Mutating a minibinder against deoxyuridine 5'-triphosphate nucleotidohydrolase

Target, deoxyuridine 5'-triphosphate nucleotidohydrolase: MSANDVTVQVRRLDQGLPLPEYAKPGDAGADLYAAGDVTLAPGQRALVPTGVAVALPTGYVGLVHPRSGLAARCGVTVLNAPGTVDAGYRGEIRVNLVNTDTTQPVTLLRGDRIAQLVVQRVERAGFHEVDELPASERGAAGHGSTGGFPQSTGSMNMAATGHGKDGE

Starting binder: DEDEDFTEEDEEEAIDAMERFGKYNGARLEAGEIEFDPNSPLFRAILRMFKRRGDPEFLRGLLLRIFNEPGADKIFEKVLEEYRR

In silico complex, binder last:
């Protein structure tokens, strides 16, 4: 275990299954395994147990992500991806799998890799209510915005009209 | 079916998945407590690997390394049945 790893205590609830493990060097997620069998009809979802529980250190979150192979080849993903595992959660990690295929069912068996657990730092925000937000270049534009200077008129001489940006 | 895009990496994953299936489910399969389901991602991957290689001896040898003979035969016959469709 490298000096940069964070220690995560894990409890094996199902003694016949492996603990989460990174398959390759550099992988972002540790594998999670199905603790039981499930068949997902087209469009069906199920909450699948993994046989493990973890104790993440304060300041960390566990994120349950789909496996790309299951998604790409079978249409199986995590409905609420990424599933959030709070630092204080001590229960079994369960994966909310959904079969997005329109015609083919998918059968997953005990021991199949069904998801991956990404462990990362997370901040706890202190929310401070205000009546107005600071100005910013983006403002309320979230989609399709050019990020250029508007705009509103067709005048080409509007470049001199400064545009309030004070987004701090 | 997208058999033409089955890669060496896909094959490695299929073999690893076969080994895990054998570890966790081989005894259940041999005992008849479960059946190898053609709708499983593993079965689909085995079938694609077989279609690409065209080599029944390779597949059977691989299955016998992972399963006992009755389990390997169950899987092998199912793959041949689906391939012939």
């Amino acid at each position: 275990m490298s000096a940069n790893d964070v220690t995560v205590q894990v409890r094996r609830l199902d003694q016949g299954l492996p603990l989460p493990e990174y398959a390759k060097p550099g992988d972002a997620g540790a594998d999670l395994y199905a603790a039981g069998d499930v068949t997902l009809a087209p469009g069906q979802r199920a909450l699948v147990p993994t046989g493990v529980a973890v104790a993440l250190p304060t300041g960390y979150v566990g994120l349950v992500h789909p496996r790309s192979g299951l998604a790409a080849r079978c249409g199986v993903t995590v409905l609420n991806a990424p599933g959030t595992v709070d630092a204080g959660y001590r229960g079994e990690i369960r994966v909310n799998l959904v079969n997005t295929d329109t015609t083919q069912p998918v059968t997953l068996l005990r021991g199949d890799r069904i998801a991956q657990l990404v462990v990362q730092r997370v901040e706890r925000a202190g929310f401070h209510e205000v009546d107005e937000l600071p100005a910013s270049e983006r403002g309320a534009a979230g989609h399709g915005s050019t990020g250029g200077f508007p705009q509103s008129t067709g005048s080409m001489n509007m470049a001199a009209t400064g545009h309030g940006k004070d987004g701090e | 079916d997208e058999d033409e895009d089955f890669t060496e990496e896909d094959e490695e994953e299929a073999i690893d998945a076969m080994e895990r299936f054998g570890k966790y489910n081989g005894a259940r399969l041999e005992a008849g407590e479960i059946e190898f389901d053609p709708n499983s991602p593993l079965f689909r991957a085995i079938l694609r690997m077989f279609k690409r290689r065209g080599d029944p001896e390779f597949l059977r040898g691989l299955l016998l390394r992972i399963f006992n003979e009755p389990g390997a035969d169950k899987i092998f016959e199912k793959v041949l049945e689906e391939y012939r469709r």

All structures and outcomes here are computed predictions, not experimental measurements.

Step 1. In the binder's first helix, R20 rests against target Y33 and the like-charged R113, and F21 against target L109. What is the likely effect of R20->V with F21->Y?

Prediction: Likely a loss in binding, so the starting binder remains the working design. The variant cannot be placed reliably on the target, and neither mutation can be blamed alone.

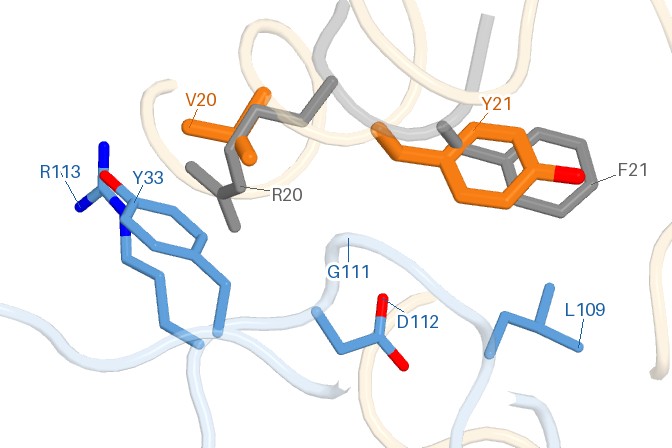
R20->V and F21->Y near target Y33, L109 and R113, with old side chains gray, new ones orange and target residues blue. Dashes in these pictures mark polar contacts in a single prediction; the text goes by what most predictions agree on, which may be fewer bonds.

Step 2. Binder D16 forms a salt bridge with target R113, which binder R20 also touches. In a binder loop, N39 lies against target P105 and pairs backbones with target T107. With D16->E, R20->E and N39->K, is binding tightened or loosened?

Prediction: Loosened, by the look of it. An acid at position 20 might seem a good partner for target R113, but no dependable complex emerges to show such a pairing.

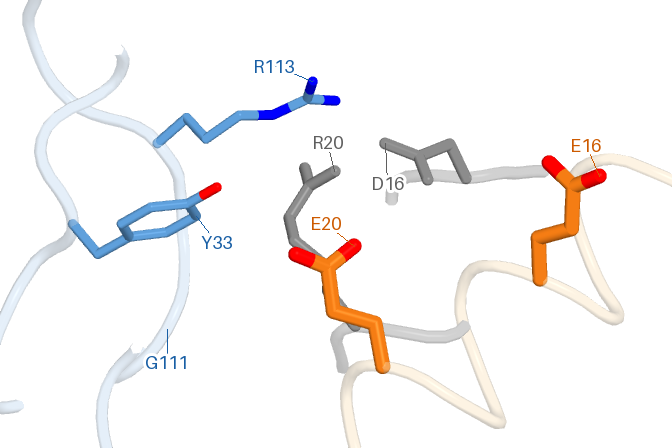
R20->E and D16->E near target Y33, G111 and R113.

Step 3. Binder R20 touches target Y33 and R113, binder N39 meets target P105 and T107, and binder A45 has no steady partner. Could R20->A, N39->K and A45->R cost the binder some of its grip?

Prediction: Yes, the modelled grip loosens, and the binder's placement is uncertain. Each variant so far replaces R20, hinting that its long side chain is useful, though none changes it alone.

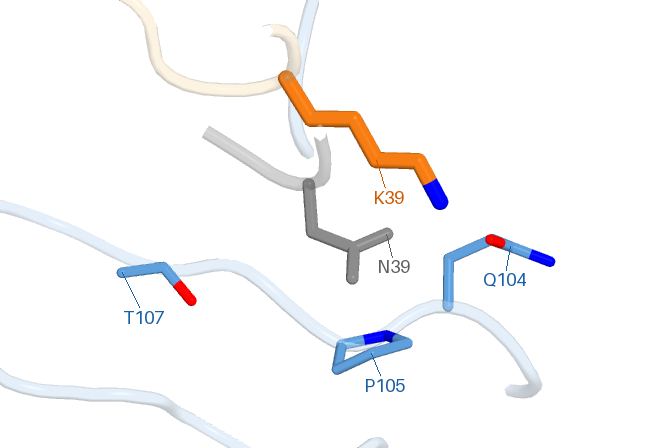
N39->K beside target Q104, P105 and T107.

Step 4. Binder Y24 covers target L17, P18 and G111, binder N25 hydrogen-bonds to the backbone of target R110, and binder I34 grazes target D37 and L109. How do Y24->M, N25->F and I34->D rate as a modification?

Prediction: Harmful, most likely. There is no trustworthy structure to inspect, but removing an aromatic ring, giving up a hydrogen-bonding amide and putting an acid near target D37 could each contribute.

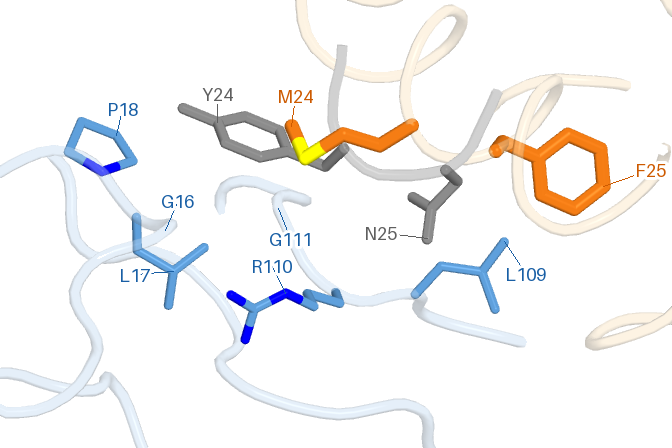
Y24->M and N25->F, overlaid on the working design's pose, near target L17, P18, R110 and G111.

Step 5. Binder N39 touches target P105 and shares a backbone hydrogen bond with target T107. Tighter or looser binding after N39->S alone?

Prediction: Much tighter, and this becomes the working design. Serine keeps both contacts, touches target V106 and adds a hydrogen bond to target T107. Its short, hydroxyl-bearing side chain seems well suited to a spot where the two backbones run close together.

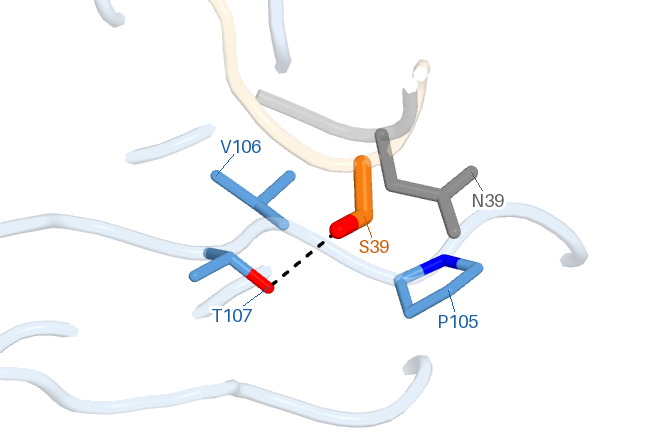
N39->S beside target P105, V106 and T107.

Step 6. Binder S39 now sits along target P105, V106 and T107, binder R20 meets target Y33 and R113, and binder I15 makes no lasting contact. What is the likely effect of I15->D, R20->A and S39->R?

Prediction: Likely a large loss in binding, with no reliable bound arrangement. Losing the serine hydroxyl may matter, as may shortening R20 or placing aspartate, a poor helix former, in the first helix.

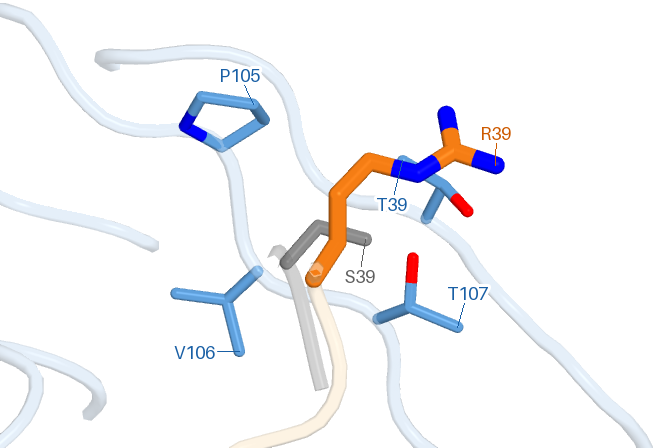
S39->R near target T39, P105, V106 and T107.

Step 7. Binder S40 only brushes target T107. P41, at the start of the binder's second helix, sits among target L70, C74, V106 and L108. With S40->T and P41->V, is binding tightened or loosened?

Prediction: Tightened, by the look of it, and both mutations join the working design. Binder T40 and I34 now lean on target L109. V41 keeps target L70, C74 and L108, gives up V106, and gains a backbone hydrogen bond with T107. Valine has the backbone NH that proline lacks and still suits a hydrophobic patch, a plausible advantage, though T40 may share the credit.

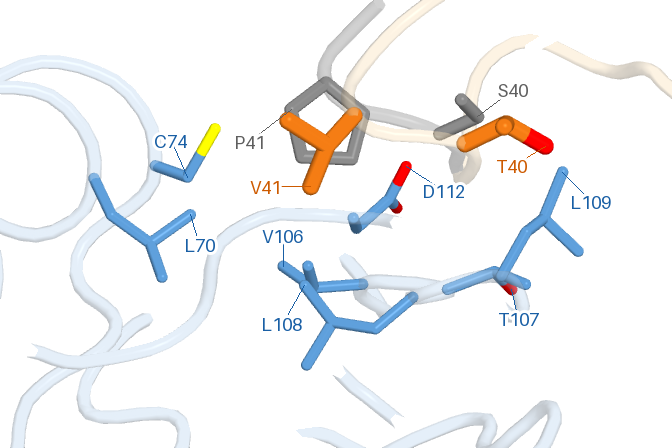
P41->V and S40->T among target L70, C74, T107, L108 and L109.

Step 8. Binder D10 forms a salt bridge with target R73, while binder S39 touches target P105 and hydrogen-bonds to T107. Could D10->E and S39->I cost the binder some of its grip?

Prediction: Yes, the computed grip loosens greatly, and no convincing complex forms. Glutamate preserves the charge, so suspicion falls more on the bulky, nonpolar isoleucine, although this step cannot separate them.

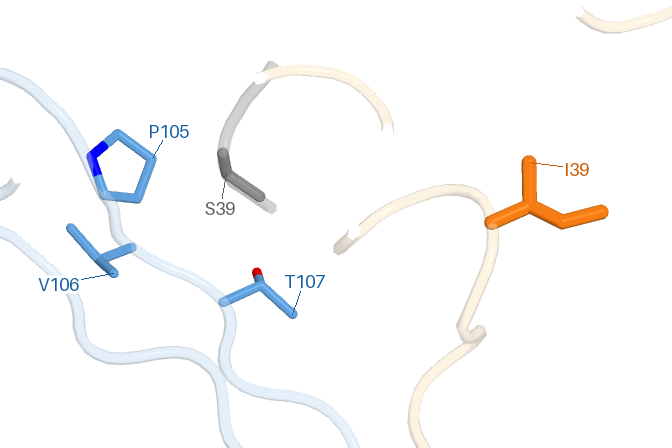
S39->I, overlaid on the working design's pose, beside target P105, V106 and T107.

Step 9. Binder S39 lies against target P105 and T107, and binder R48 presses on target R73 despite their shared positive charge. How do S39->L and R48->D rate?

Prediction: Very harmful, most likely. The binder finds no settled position. Any attraction between the new aspartate and target R73 may be outweighed by lost arginine packing or by leucine crowding the loop.

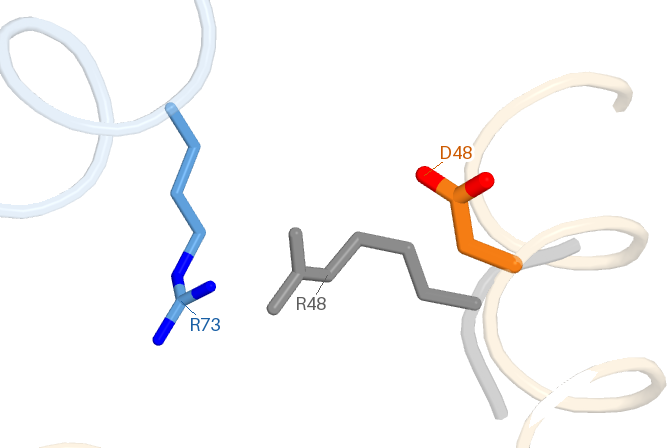
R48->D, overlaid on the working design's pose, near target R73.

Step 10. A45, in the binder's second helix, has no consistent contact with the target. Tighter or looser binding after A45->Q?

Prediction: Neither, really, and the mutation is not kept. Glutamine finds no steady partner either, which probably explains the indifference.

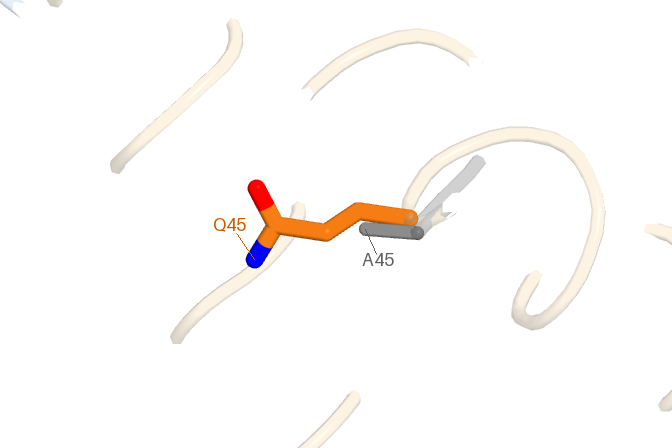
A45->Q, with no target residue close enough to draw.

Step 11. Binder S39 touches target P105 and bonds to target T107 through both backbone and side chain. What is the likely effect of S39->I by itself?

Prediction: Likely a large loss in binding, again without a credible placement. Isoleucine alone is thus enough to account for step 8. Its branched side chain cannot hydrogen-bond and may keep the loop from lying against the target strand.

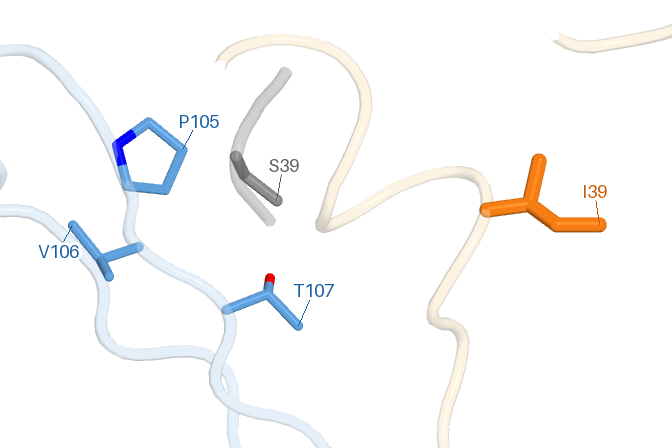
S39->I, superimposed on the working design's pose, with target P105, V106 and T107.

Step 12. Binder F21 rests on target L109. Binder V41 contacts target L70, C74 and L108 and pairs backbones with T107. With F21->Y and V41->H, is binding tightened or loosened?

Prediction: Greatly loosened, by the look of it. Y21 still meets target L109. H41 keeps the backbone bond and gains a hydrogen bond to target D112, but loses target C74, while binder I34 leaves target L109. A polar ring may fit this hydrophobic patch poorly, though the tyrosine could also be responsible.

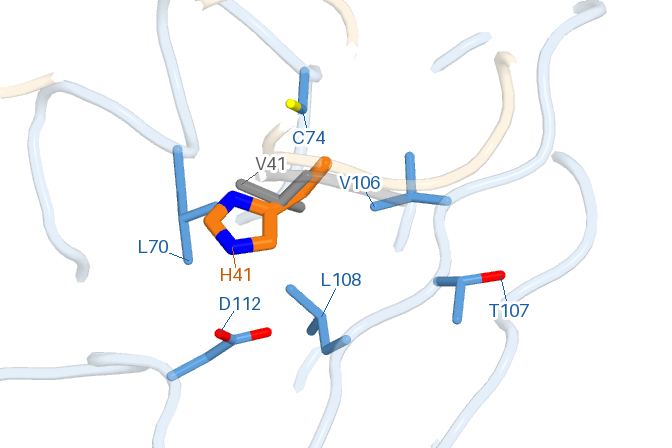
V41->H among target L70, C74, L108 and D112.

Step 13. Binder S39 and V41 both hydrogen-bond to target T107, and binder R48 lies against target R73. Could S39->R, V41->P and R48->L cost the binder some of its grip?

Prediction: Yes, the grip is expected to loosen. R39 keeps the backbone pairing but not serine's extra bond, P41 loses its backbone bond, and L48 scarcely reaches target R73. Binder I34 and T40 both leave target L109. New contacts from P41 to target V106 and from binder R44 to target C74 apparently fail to compensate.

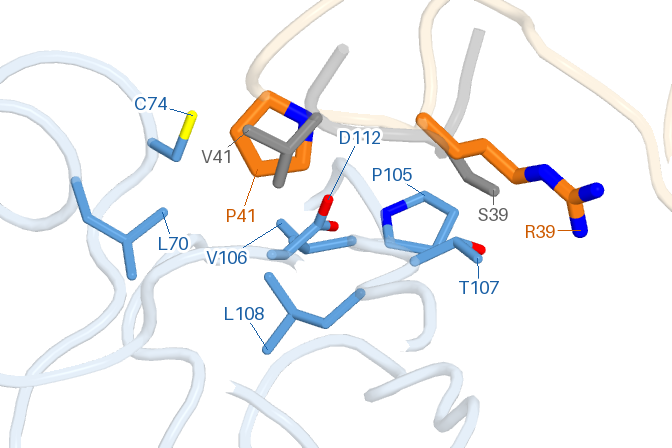
V41->P and S39->R near target L70, C74, P105, T107 and L108.

Step 14. Binder A45 has no steady target contact, nor do G71 and K74 in the binder's fourth helix. How do A45->Q, G71->L and K74->I rate?

Prediction: Beneficial, most likely, and all three enter the working design. The contacts do not explain the gain: none of the new residues engages the target steadily, binder Y24 loses target P18, and binder I34 loses target L109. Since A45->Q was neutral alone, the fourth-helix mutations may be helping through the binder's own fold.

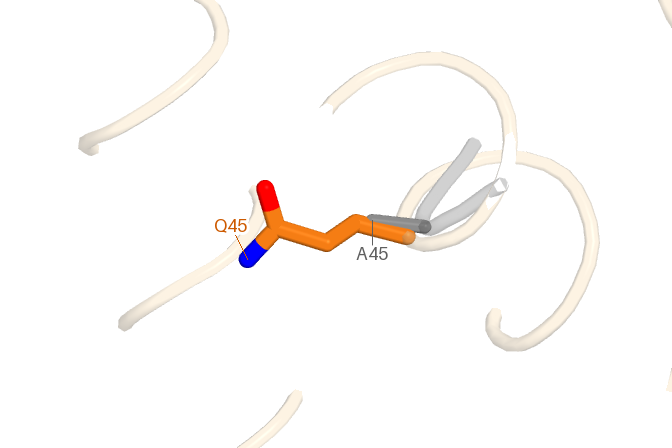
A45->Q, with no target residue within drawing range.

Step 15. Binder R20 touches target Y33 near R113, binder Y24 covers target L17, R110 and G111, and binder I34 skims target D37 and L109. Tighter or looser binding after R20->Y, Y24->W and I34->F?

Prediction: Looser. Y20 meets target Y33, G111 and R113 and hydrogen-bonds to the G111 backbone, and F34 reaches target L109. W24 lies over target G16, L17 and P18, leaving R110 and G111. That shift may be the cost, but the contacts give no clear explanation.

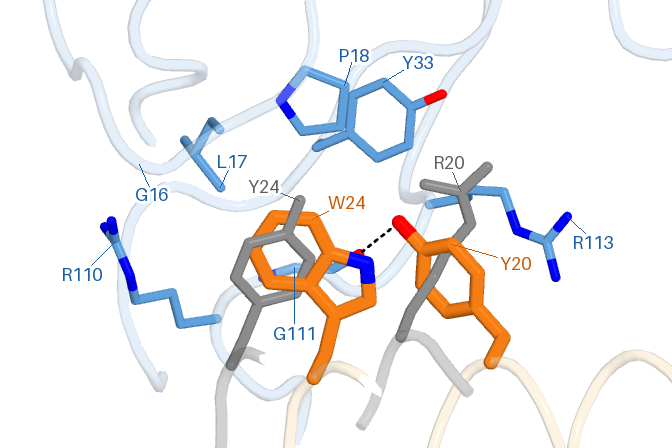
R20->Y and Y24->W near target L17, P18, Y33, R110, G111 and R113.

Step 16. Binder E9 forms a salt bridge with target K24, binder F21 rests on target L109, and binder R44 hydrogen-bonds to the backbone of target P105. What is the likely effect of E9->D, F21->M and R44->S?

Prediction: Likely a loss in binding. D9 and M21 keep the same partners and binder Y24 regains target P18, but S44 has no steady contact. Serine is probably too short to replace arginine's bond, though losing the ring at position 21 may also count.

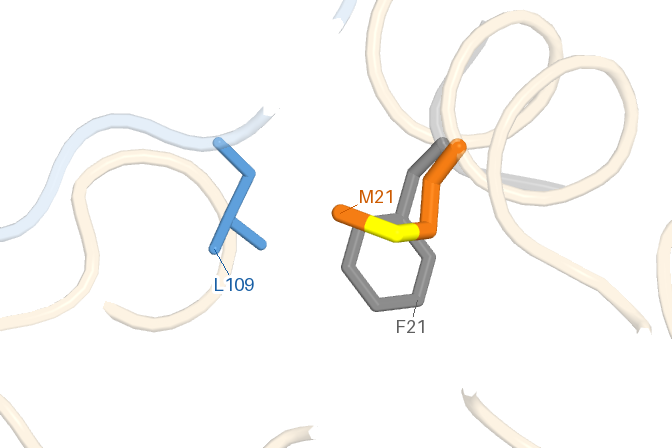
F21->M beside target L109.

Step 17. Binder N25 bonds to the backbone of target R110. Binder V41 sits among target L70, C74 and L108 and pairs with T107, while binder L80 has no regular target contact. With N25->Y, V41->P and L80->R, is binding tightened or loosened?

Prediction: Loosened sharply, it appears, with no reliable model of the complex. The first two mutations remove groups that hydrogen-bond to the target's backbone, and the third might disturb the binder's fold.

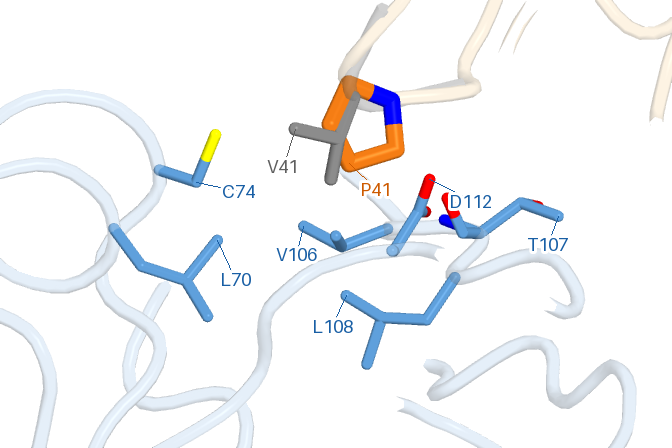
V41->P, overlaid on the working design's pose, among target L70, C74, T107 and L108.

Step 18. Binder E13 forms a salt bridge with target R67, and binder S39 touches target P105 and bonds to T107. Could E13->D and S39->N cost the binder some of its grip?

Prediction: No, the modelled grip stays about as before, and the working design is unchanged. D13 pairs with target R113 instead, N39 keeps the backbone bond but lacks serine's extra one, and binder R44 picks up target Q104. Given step 5, either these new contacts compensate or the mutations adopted since make serine less important.

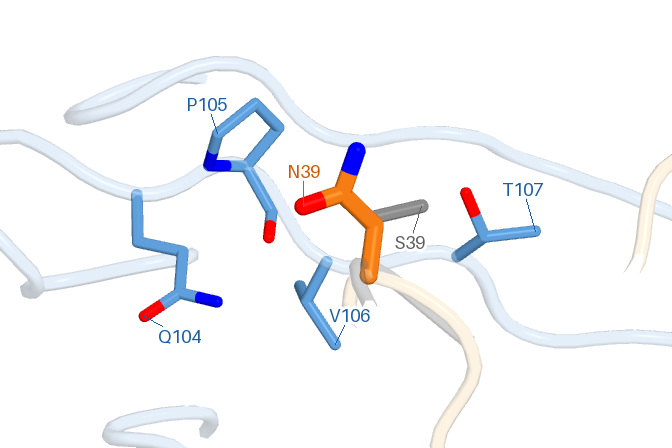
S39->N beside target Q104, P105, V106 and T107.

The best design is the one from step 14. It carries N39->S, S40->T, P41->V, A45->Q, G71->L and K74->I, has a confidently modelled interface, and is predicted to bind far better than the start.

Final binder: DEDEDFTEEDEEEAIDAMERFGKYNGARLEAGEIEFDPSTVLFRQILRMFKRRGDPEFLRGLLLRIFNEPLADIIFEKVLEEYRR

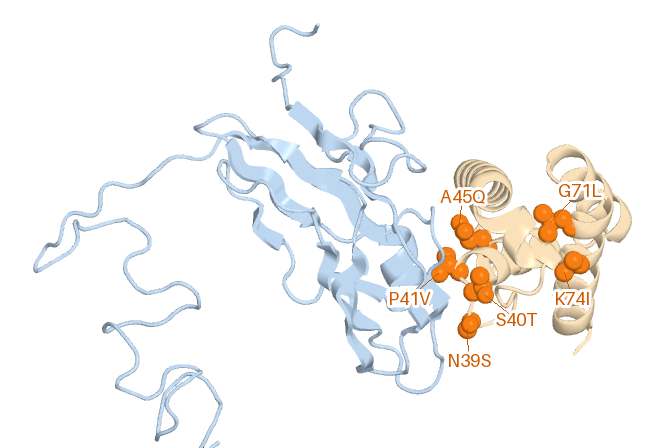
The final complex, with the target pale blue, the binder pale orange and side chains that differ from the start as orange spheres.

The predictions favor a binder whose residues 39 to 41 pair backbones with the target strand at T107. Position 39 does best with a small polar side chain: serine gives the only gain traced to a single mutation, although asparagine is tolerated alongside D13 in the improved design. Threonine at 40 and valine at 41 are favored as a pair, supplying contact with target L109, a free backbone NH, and nonpolar packing against target L70, C74 and L108.

Around this segment, the favored design keeps aromatic F21 on target L109, aromatic Y24 on target L17, R110 and G111, and the long R20 on target Y33. Polar N25 and R44 bond to the target's backbone, and binder R48 lies against target R73. Binder E9, E13 and R28 form salt bridges with target K24, R67 and D37, respectively. None of these binder residues is mutated alone, so their individual worth is less certain.

The predictions argue most directly against isoleucine at binder position 39. Variants with leucine, arginine or lysine there, with histidine or a return to proline at 41, or with R20 replaced also have weaker predicted binding, though always in company with other mutations.